How does a small protein hold on to a surface that is oily in one place and charged in the next? The target here is [acyl-carrier-protein] S-malonyltransferase from Gammaproteobacteria, an enzyme that loads malonyl groups onto the carrier protein used in fatty acid synthesis. The site is mostly helical. It offers a tryptophan and some greasy side chains, but also several acids, a lysine and a few polar amides. A binder must cover the oily parts and answer the charges, without setting like against like.

The binder is a nanobody, which meets its target mainly through three loops, CDR1, CDR2 and CDR3. Everything below, shapes and verdicts alike, is computed by a structure-predicting model; none of it has been tested at the bench. Residues are numbered sequentially along each chain as shown.

Target sequence: MKKFAMVFPGQGSQSVGMLAELATEYPIIIETFNQASDVLGYDLWKLVQQGPAEELNKTWQTQPALLAASVAIYRVWQENILI

Starting nanobody, our first current lead: QVQLVESGGGLVQAGGSLRLSCAASGNSFRSYIMGWYRQTPGSQRELVATIIIYRDGSAGNTNYVDSVKGRFTISGDNAKNTVYLQMSSLKPEDTAVYYCNLARYDARYGRDINYWGQGTQVTVSS

A model of the two together, with the target as the first chain:
Amino acid sequence: MKKFAMVFPGQGSQSVGMLAELATEYPIIIETFNQASDVLGYDLWKLVQQGPAEELNKTWQTQPALLAASVAIYRVWQENILI
Amino acid sequence: QVQLVESGGGLVQAGGSLRLSCAASGNSFRSYIMGWYRQTPGSQRELVATIIIYRDGSAGNTNYVDSVKGRFTISGDNAKNTVYLQMSSLKPEDTAVYYCNLARYDARYGRDINYWGQGTQVTVSS
């Protein structure tokens, strides 16, 4: 059994439109953001896709956006990578 | 339960245009993916275009297969729960049955769920 680590981007890595193309291919990305949005009380996915960038760059938006993005990428990797 | 109803197919001459519509009904308050696929006899369904629908029903990101880029446009109408495929510069090879699709992840079963319409025939004559 091989050991490995996954590294996830920190604050400053967010961008308007991140994950857009991948999300059209993997519904689990949308569902991950739906779960985050349920907790937050607003549509986080829409914020990430439409911005504005100055709103996305505020710390209280950036942190949940990057966490949700990281979890979503991990879930895609976990479900679709042959080991 | 989601139901999808396509319309707008038909016969058109090469170089012409058609607009397909897909009306969605059912209980959905979450973001999801809608799209158009097409199929000719003896082949697998081919992706044509996808669009993400936000939680408020407004339209978001789009994606297209290379063969239709610049000719087809997928869009949404929030007020009507409807997704459109505007097809322009049609070619005989665009002849197919076009299917509307709604995709989402079902956390209860840990997998994607796809809903399909009945299909609408598009025929492009030379």
């Amino acid at each position: 059994m091989k050991k490995f680590a996954m590294v996830f981007p920190g604050q400053g890595s967010q961008s308007v439109g991140m994950l857009a193309e991948l999300a059209t291919e993997y519904p689990i990305i949308i569902e991950t953001f739906n779960q985050a949005s349920d907790v937050l009380g607003y549509d986080l996915w829409k914020l990430v896709q439409q911005g504005p960038a100055e709103e996305l760059n505020k710390t209280w938006q950036t942190q949940p956006a990057l966490l949700a993005a990281s979890v979503a990428i991990y879930r895609v990797w976990q479900e679709n990578i042959l080991i | 339960q989601v139901q999808l109803v396509e319309s707008g197919g038909g016969l058109v001459q090469a170089g012409g245009s058609l607009r397909l519509s897909c009306a969605a009904s059912g209980n959905s308050f979450r973001s999801y993916i809608m799209g158009w696929y097409r199929q000719t006899p003896g082949s697998q369904r081919e992706l044509v275009a996808t669009i993400i629908i936000y939680r408020d029903g407004s339209a978001g990101n789009t994606n297209y297969v290379d063969s239709v880029k610049g000719r087809f446009t997928i869009s949404g109408d929030n007020a009507k729960n409807t997704v459109y495929l505007q097809m322009s510069s049609l070619k005989p090879e665009d002849t197919a049955v076009y299917y509307c699709n709604l995709a989402r992840y079902d956390a209860r079963y840990g997998r994607d769920i796809n809903y399909w319409g009945q299909g609408t025939q598009v025929t492009v004559s030379s």

We begin in CDR2 with Y54->E. True or false: this mutation would boost the binder's affinity for the target.

Prediction: false; affinity goes down, and by a wide margin. In the current lead, Y54 lies against the target's W45, K46, Q49 and Q50. The model can't place the glutamate version reliably, so there are no new contacts to read. A likely reason is that glutamate gives up the aromatic ring that suits W45, and a possible attraction to K46 doesn't make up for it. The lead keeps Y54.

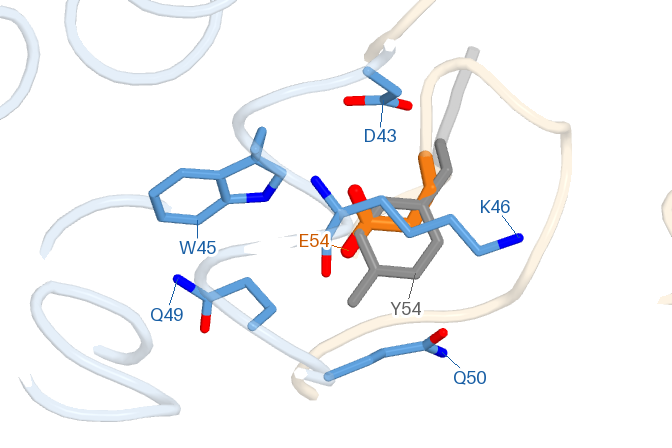
Y54->E laid onto the earlier design's pose, old side chain gray, new one orange, and target residues including W45, K46, Q49 and Q50 blue. Throughout, dashed lines are the polar contacts of just the one model drawn; some don't hold up in repeat predictions, and the text doesn't count them.

Now CDR3, and A103->R. Statement: this mutation would impair recognition of the target. True?

Prediction: not true; recognition improves. A103 only grazes the target's P27. R103 rests on P27 properly, and its side chain hydrogen-bonds to the backbone of T24 and E25. Some contacts loosen elsewhere: the binder's I33 lets go of P27, and I52 eases off I30 and W45. The gain probably comes from the new hydrogen bonds, which alanine's side chain cannot make. R103 is carried forward.

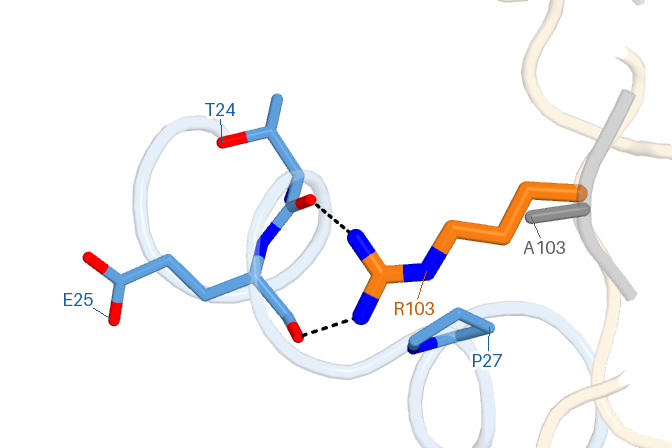
A103->R beside the target's T24, E25 and P27.

The next design changes CDR1 and CDR2 together: S31->D and R55->S. Does the pair strengthen or weaken the complex with the target?

Prediction: it weakens it. D31 keeps the backbone hydrogen bond to the target's N34 and gains contact with W45, but its negative charge now sits near D43. S55 still bonds to D43, yet it loses R55's salt bridge to D38 and its hydrogen bonds to N34. Both mutations make the binder more negative beside target acids, which may be the trouble; the pair can't tell us which matters more. The lead is unchanged.

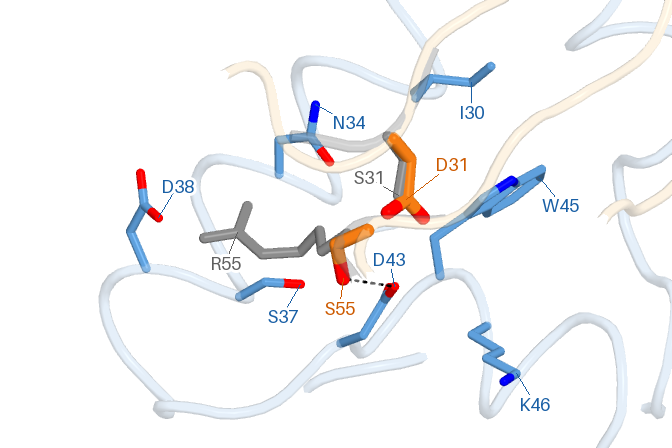
S31->D and R55->S, with target residues including N34, D38, D43 and W45.

Three mutations come next: I33->F in CDR1, with Y54->W and R55->K in CDR2. Any binding penalty from them?

Prediction: yes, a heavy one. The new pose is not reliable, so only the old contacts can be described. I33 touches T24 and I30, Y54 covers W45 and its neighbours, and R55 bonds to N34 and pairs with D38. Lysine keeps R55's positive charge but has fewer ways to hydrogen-bond, which may contribute. Whether the larger rings hurt as well is left open. None of the three is kept.

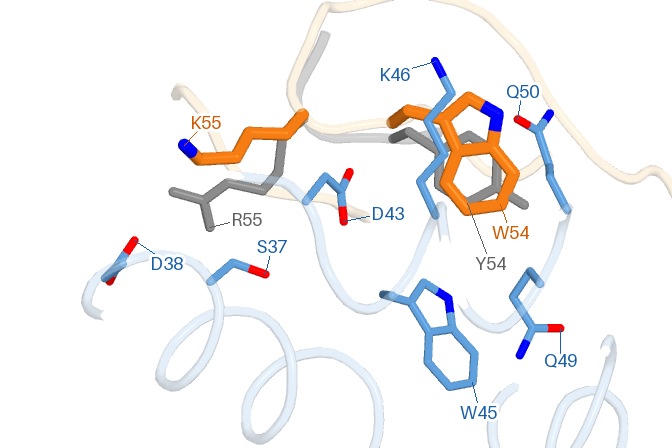
Y54->W and R55->K, with target residues including D38, D43, W45 and K46.

I'm sorry to bother you, but could you say whether S28->I, in CDR1, is a favourable change for binding the target?

Prediction: neutral, neither favourable nor harmful. Neither S28 nor I28 holds a lasting contact with the target, which probably explains the level result. The binder's I33 does regain P27, with no visible benefit. The lead keeps S28.

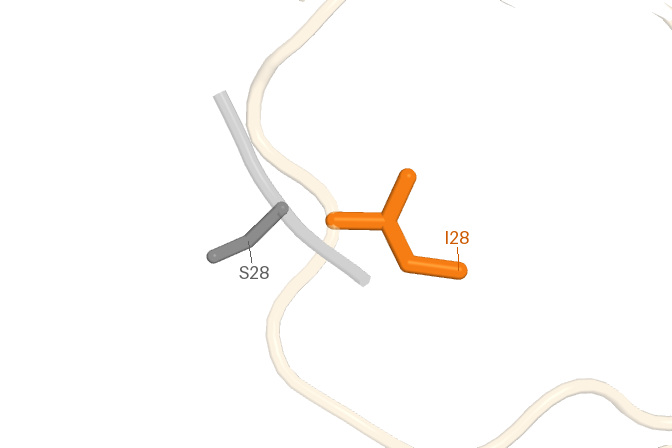
S28->I, with no target residue close enough to be drawn.

Back to CDR3 for R103->H, Y105->F and A107->S. True or false: this set would boost the binder's affinity for the target.

Prediction: false; affinity goes down. H103 still meets P27 but loses the hydrogen bonds to the backbone of T24 and E25. F105 stays on P27, I28 and E31, but without tyrosine's hydroxyl it has no hydrogen bond to E79. S107, like A107, makes only glancing contact. Lost hydrogen bonding is the plausible reason, though the set doesn't divide the blame. The lead stands.

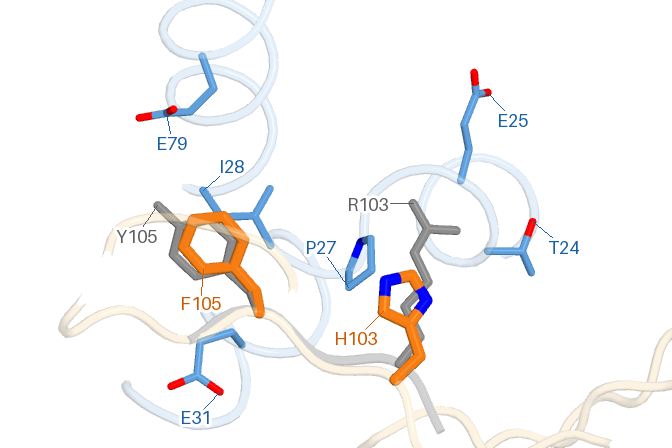
R103->H and Y105->F, with target residues including T24, E25, P27 and E79.

Consider two gentler swaps in CDR1, R30->K and I33->L. Statement: they would impair recognition of the target. True?

Prediction: not true; recognition stays steady. R30 forms salt bridges with E31 and D38 and lies on N34. K30 keeps N34 and D38 but drops E31. L33 holds T24 and gives up I30. The retained positive charge may be enough at position 30. With no gain, neither mutation is adopted.

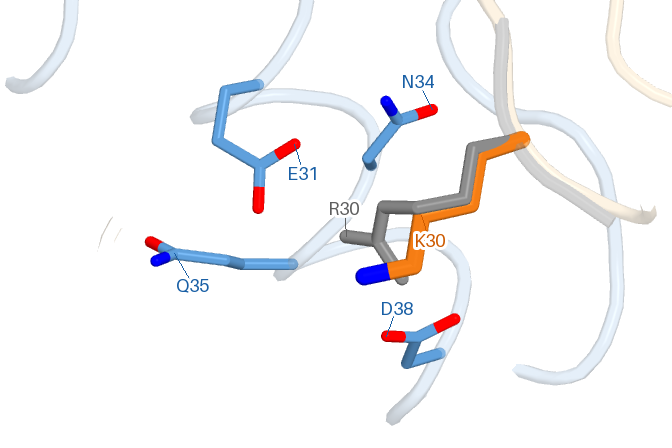
R30->K, with the target's E31, N34, Q35 and D38.

Now R30->M in CDR1 is joined by Y54->P in CDR2. Does the pair strengthen or weaken the complex with the target?

Prediction: it weakens it, severely. No trustworthy pose emerges. Methionine has no charge to offer E31 and D38, and proline has no aromatic ring for W45. Either loss could matter, and this design doesn't separate them. The lead keeps R30 and Y54.

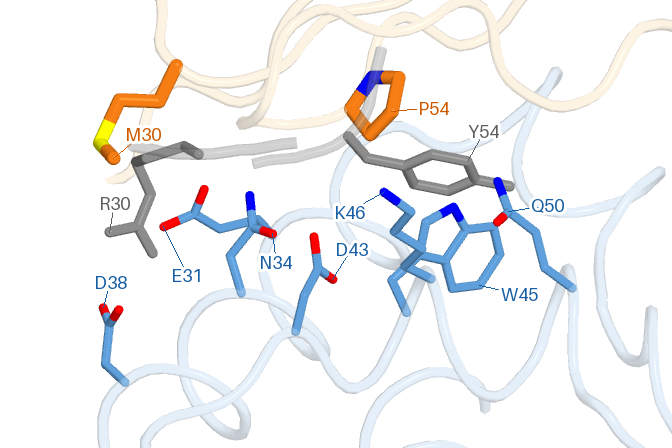
R30->M and Y54->P, with target residues including E31, D38, W45 and K46.

In CDR3, take Y105->H, G110->D and D112->L. Any binding penalty?

Prediction: yes, a penalty. H105 keeps I28 and E31 but loses P27 and E79, including the hydrogen bond to E79. D110 has no lasting contact, where G110 merely brushed E79. L112 still sits on P27, as D112 did. The binder's I33 picks up P27 and A107 picks up E31, without rescuing the design. The smaller ring at 105 may be part of the cause, but three mutations came together. The lead stays put.

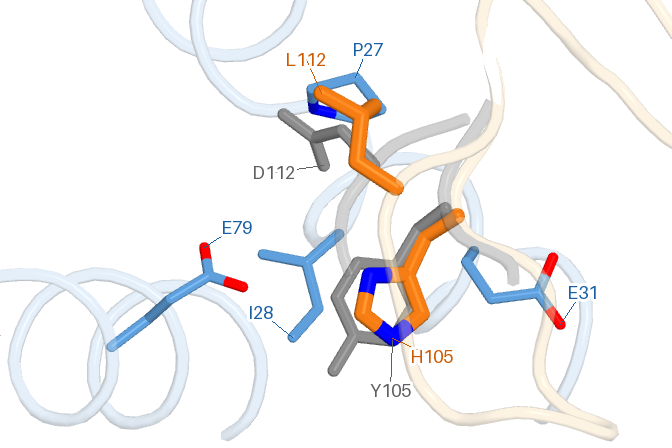
Y105->H and D112->L, with the target's P27, I28, E31 and E79.

I'm sorry to bother you again, but could you say whether Y54->N, R55->I and R103->H together are a favourable change for binding the target?

Prediction: no, strongly unfavourable. The pose is unreliable once more. The set removes the ring over W45, the positive charge facing D38, and the arginine that bonds to the backbone of T24 and E25. Losing so much matched chemistry at once is a reasonable explanation, with no way to share it out. The lead is untouched.

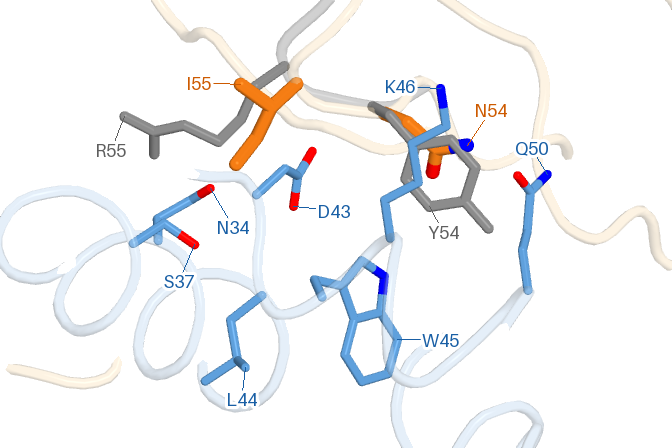
Y54->N and R55->I laid onto the earlier design's pose, with target residues including N34, D43, W45 and K46.

Next come D56->E in CDR2, and G110->P and D112->S in CDR3. True or false: this set would boost the binder's affinity for the target.

Prediction: false; affinity falls sharply. In the lead, D56 makes a salt bridge with K46, G110 grazes E79, and D112 touches P27. The new contacts can't be read with confidence. Glutamate preserves the charge at 56, so proline's stiffness at 110 is one suspect, but only a suspect. Nothing is carried forward.

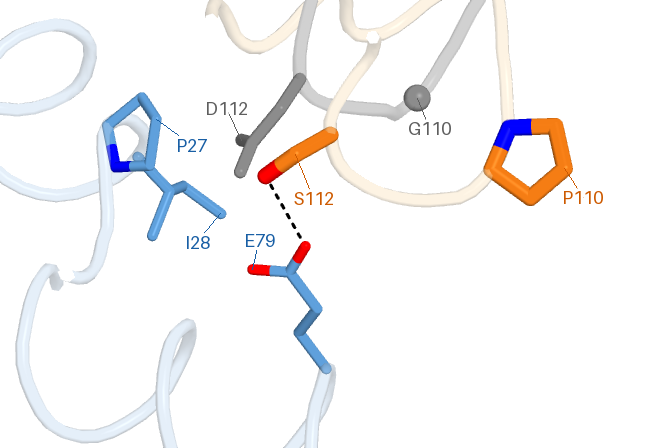
G110->P and D112->S, with the target's P27, I28 and E79.

Two CDR2 mutations now, I52->L and Y54->F. Statement: they would impair recognition of the target. True?

Prediction: not true; recognition improves. I52 only skims I30 and W45, whereas L52 settles against W45 and Q49. F54 keeps all four of tyrosine's partners: W45, K46, Q49 and Q50. Nearby, the binder's N61 gains A20. A greasier surface beside W45 may help, though the pair doesn't say which mutation does more. Both join the lead.

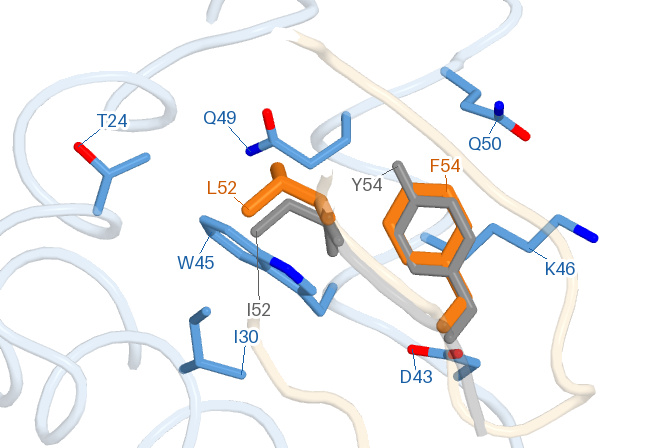
I52->L and Y54->F, with target residues including W45, K46, Q49 and Q50.

Three mutations in CDR1: F29->R, Y32->H and I33->V. Does the set strengthen or weaken the complex with the target?

Prediction: it strengthens it. The contacts don't explain why. Neither F29 nor R29 has a lasting partner, position 32 only skims I30 before and after, and V33 keeps T24 while losing P27 and I30. The benefit belongs to the set, and all three mutations are carried forward.

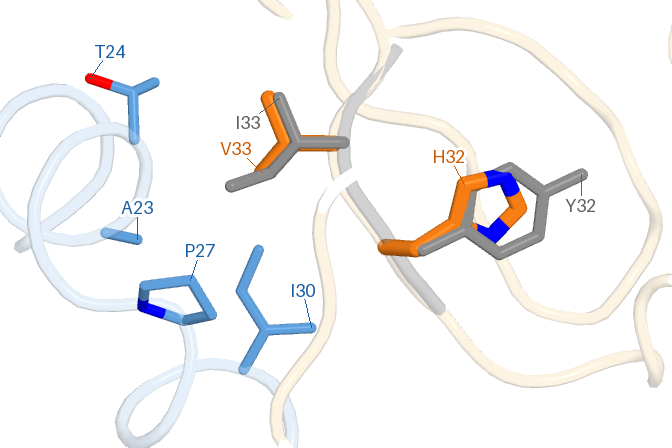
Y32->H and I33->V, with the target's A23, T24, P27 and I30.

Now S28->L in CDR1, paired with Y109->E in CDR3. Any binding penalty from them?

Prediction: none, and no bonus either. Neither position has a lasting target contact, before or after. That fits a level result, even with such different side chains. The lead keeps S28 and Y109.

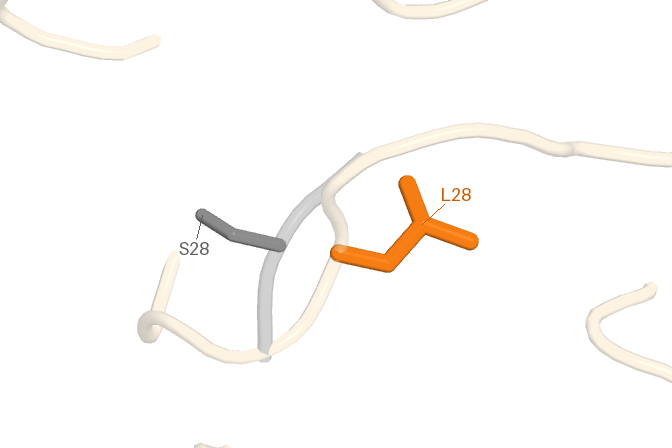
S28->L, with no target residue close enough to be drawn.

What of Y109->E by itself? I'm sorry to bother you, but could you say whether it is a favourable change for binding the target?

Prediction: neutral, neither favourable nor harmful. Alone, E109 still finds no lasting partner, just like Y109. Distance from the target is the likely reason that adding a charge here changes so little. The lead remains as it was.

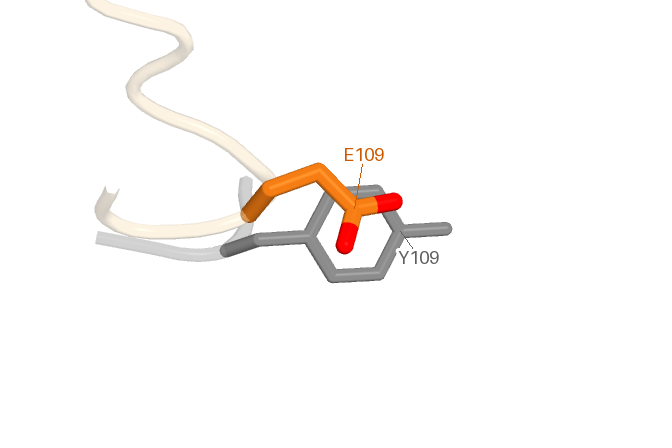
Y109->E, with no target residue close enough to be drawn.

The next design combines H32->Y, F54->A and Y105->H. True or false: it would boost the binder's affinity for the target.

Prediction: false; affinity drops steeply. A54 keeps K46 but loses W45, Q49 and Q50. H105 holds P27, I28 and E31 but loses E79. Y32 skims I30 just as H32 did. Some polar contacts are reshuffled: S58 trades K46 for Q50, and N61 loses its hydrogen bonds to Q49 and Q50. Alanine's small size probably leaves W45 uncovered, though the design doesn't isolate that mutation. The lead is kept.

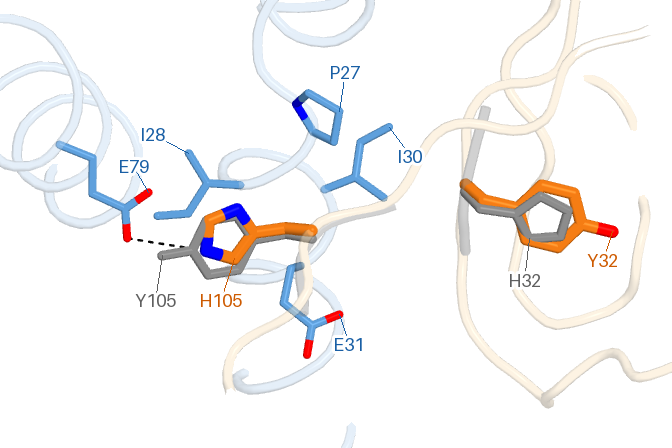
H32->Y and Y105->H, with target residues including P27, I30, E31 and E79.

Position 105 now changes alone, Y105->E. Statement: this mutation would impair recognition of the target. True?

Prediction: true, recognition is impaired. E105 still touches P27, I28 and E31, but the hydrogen bond to E79 gives way to two negative charges close together. That repulsion is the likely reason. N61's hydrogen bonds to Q49 and Q50 go too. Y105 stays in the lead.

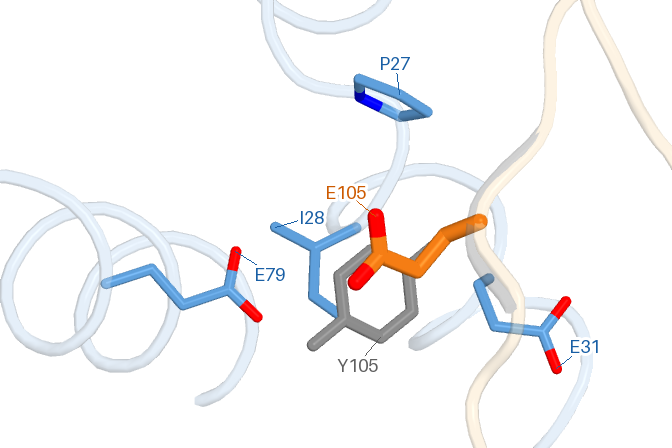
Y105->E, with the target's P27, I28, E31 and E79.

Finally, T50->I in CDR2 comes with R103->T and Y105->Q in CDR3. Does the set strengthen or weaken the complex with the target?

Prediction: it weakens it, by a large margin. I50 gains a firmer hold on T24, and L52 shifts towards A23 and T24, away from Q49. But T103 keeps only P27, losing the backbone of T24 and E25, and Q105 keeps its hydrogen bond to E79 while losing contact with E31. Threonine is probably too short to replace arginine's reach, but the three effects can't be separated. The lead stands.

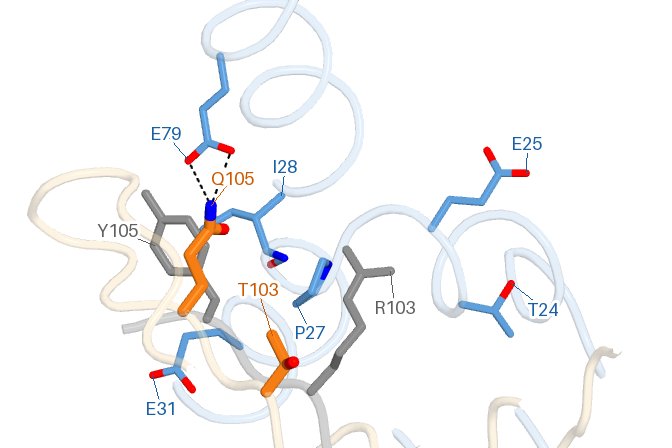
R103->T and Y105->Q, with target residues including T24, E25, P27 and E79.

So the best design overall is the lead that took on R29, H32 and V33, added to L52, F54 and R103. It is predicted to be far better than the starting nanobody.

Final sequence: QVQLVESGGGLVQAGGSLRLSCAASGNSRRSHVMGWYRQTPGSQRELVATILIFRDGSAGNTNYVDSVKGRFTISGDNAKNTVYLQMSSLKPEDTAVYYCNLRRYDARYGRDINYWGQGTQVTVSS

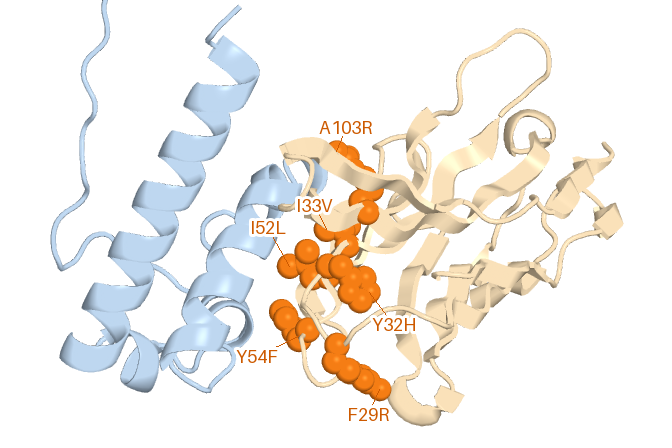
The whole final complex, target pale blue and binder pale orange, with the side chains that differ from the start as orange spheres.

What, then, does this target want from a binder? The predictions favor an aromatic side chain at 54, over W45, K46, Q49 and Q50. Tyrosine serves and phenylalanine sits in the best design; glutamate alone is badly penalized, and asparagine, proline, alanine and even tryptophan appear only in combinations that fail. Beside it, leucine at 52 is a good partner.

They favor arginine at 103, the clearest single gain, reaching the backbone of T24 and E25. At 105 they favor tyrosine, which combines contact with P27 and I28 with a hydrogen bond to E79. An acid there is harmful even alone, while phenylalanine, histidine and glutamine appear only in losing sets.

Around E31, D38 and D43, positive charge looks useful. Arginine at 55 is worth keeping, since serine, lysine and isoleucine all come in losing combinations. At 30, lysine seems tolerable. D56, facing K46, is also sensible to keep, though its own weight is untested. Position 33 accepts leucine or valine in the sets tried, while 28 and 109, away from the target, matter little. The main things to avoid are negative charge near the target's acids and the loss of the ring over W45.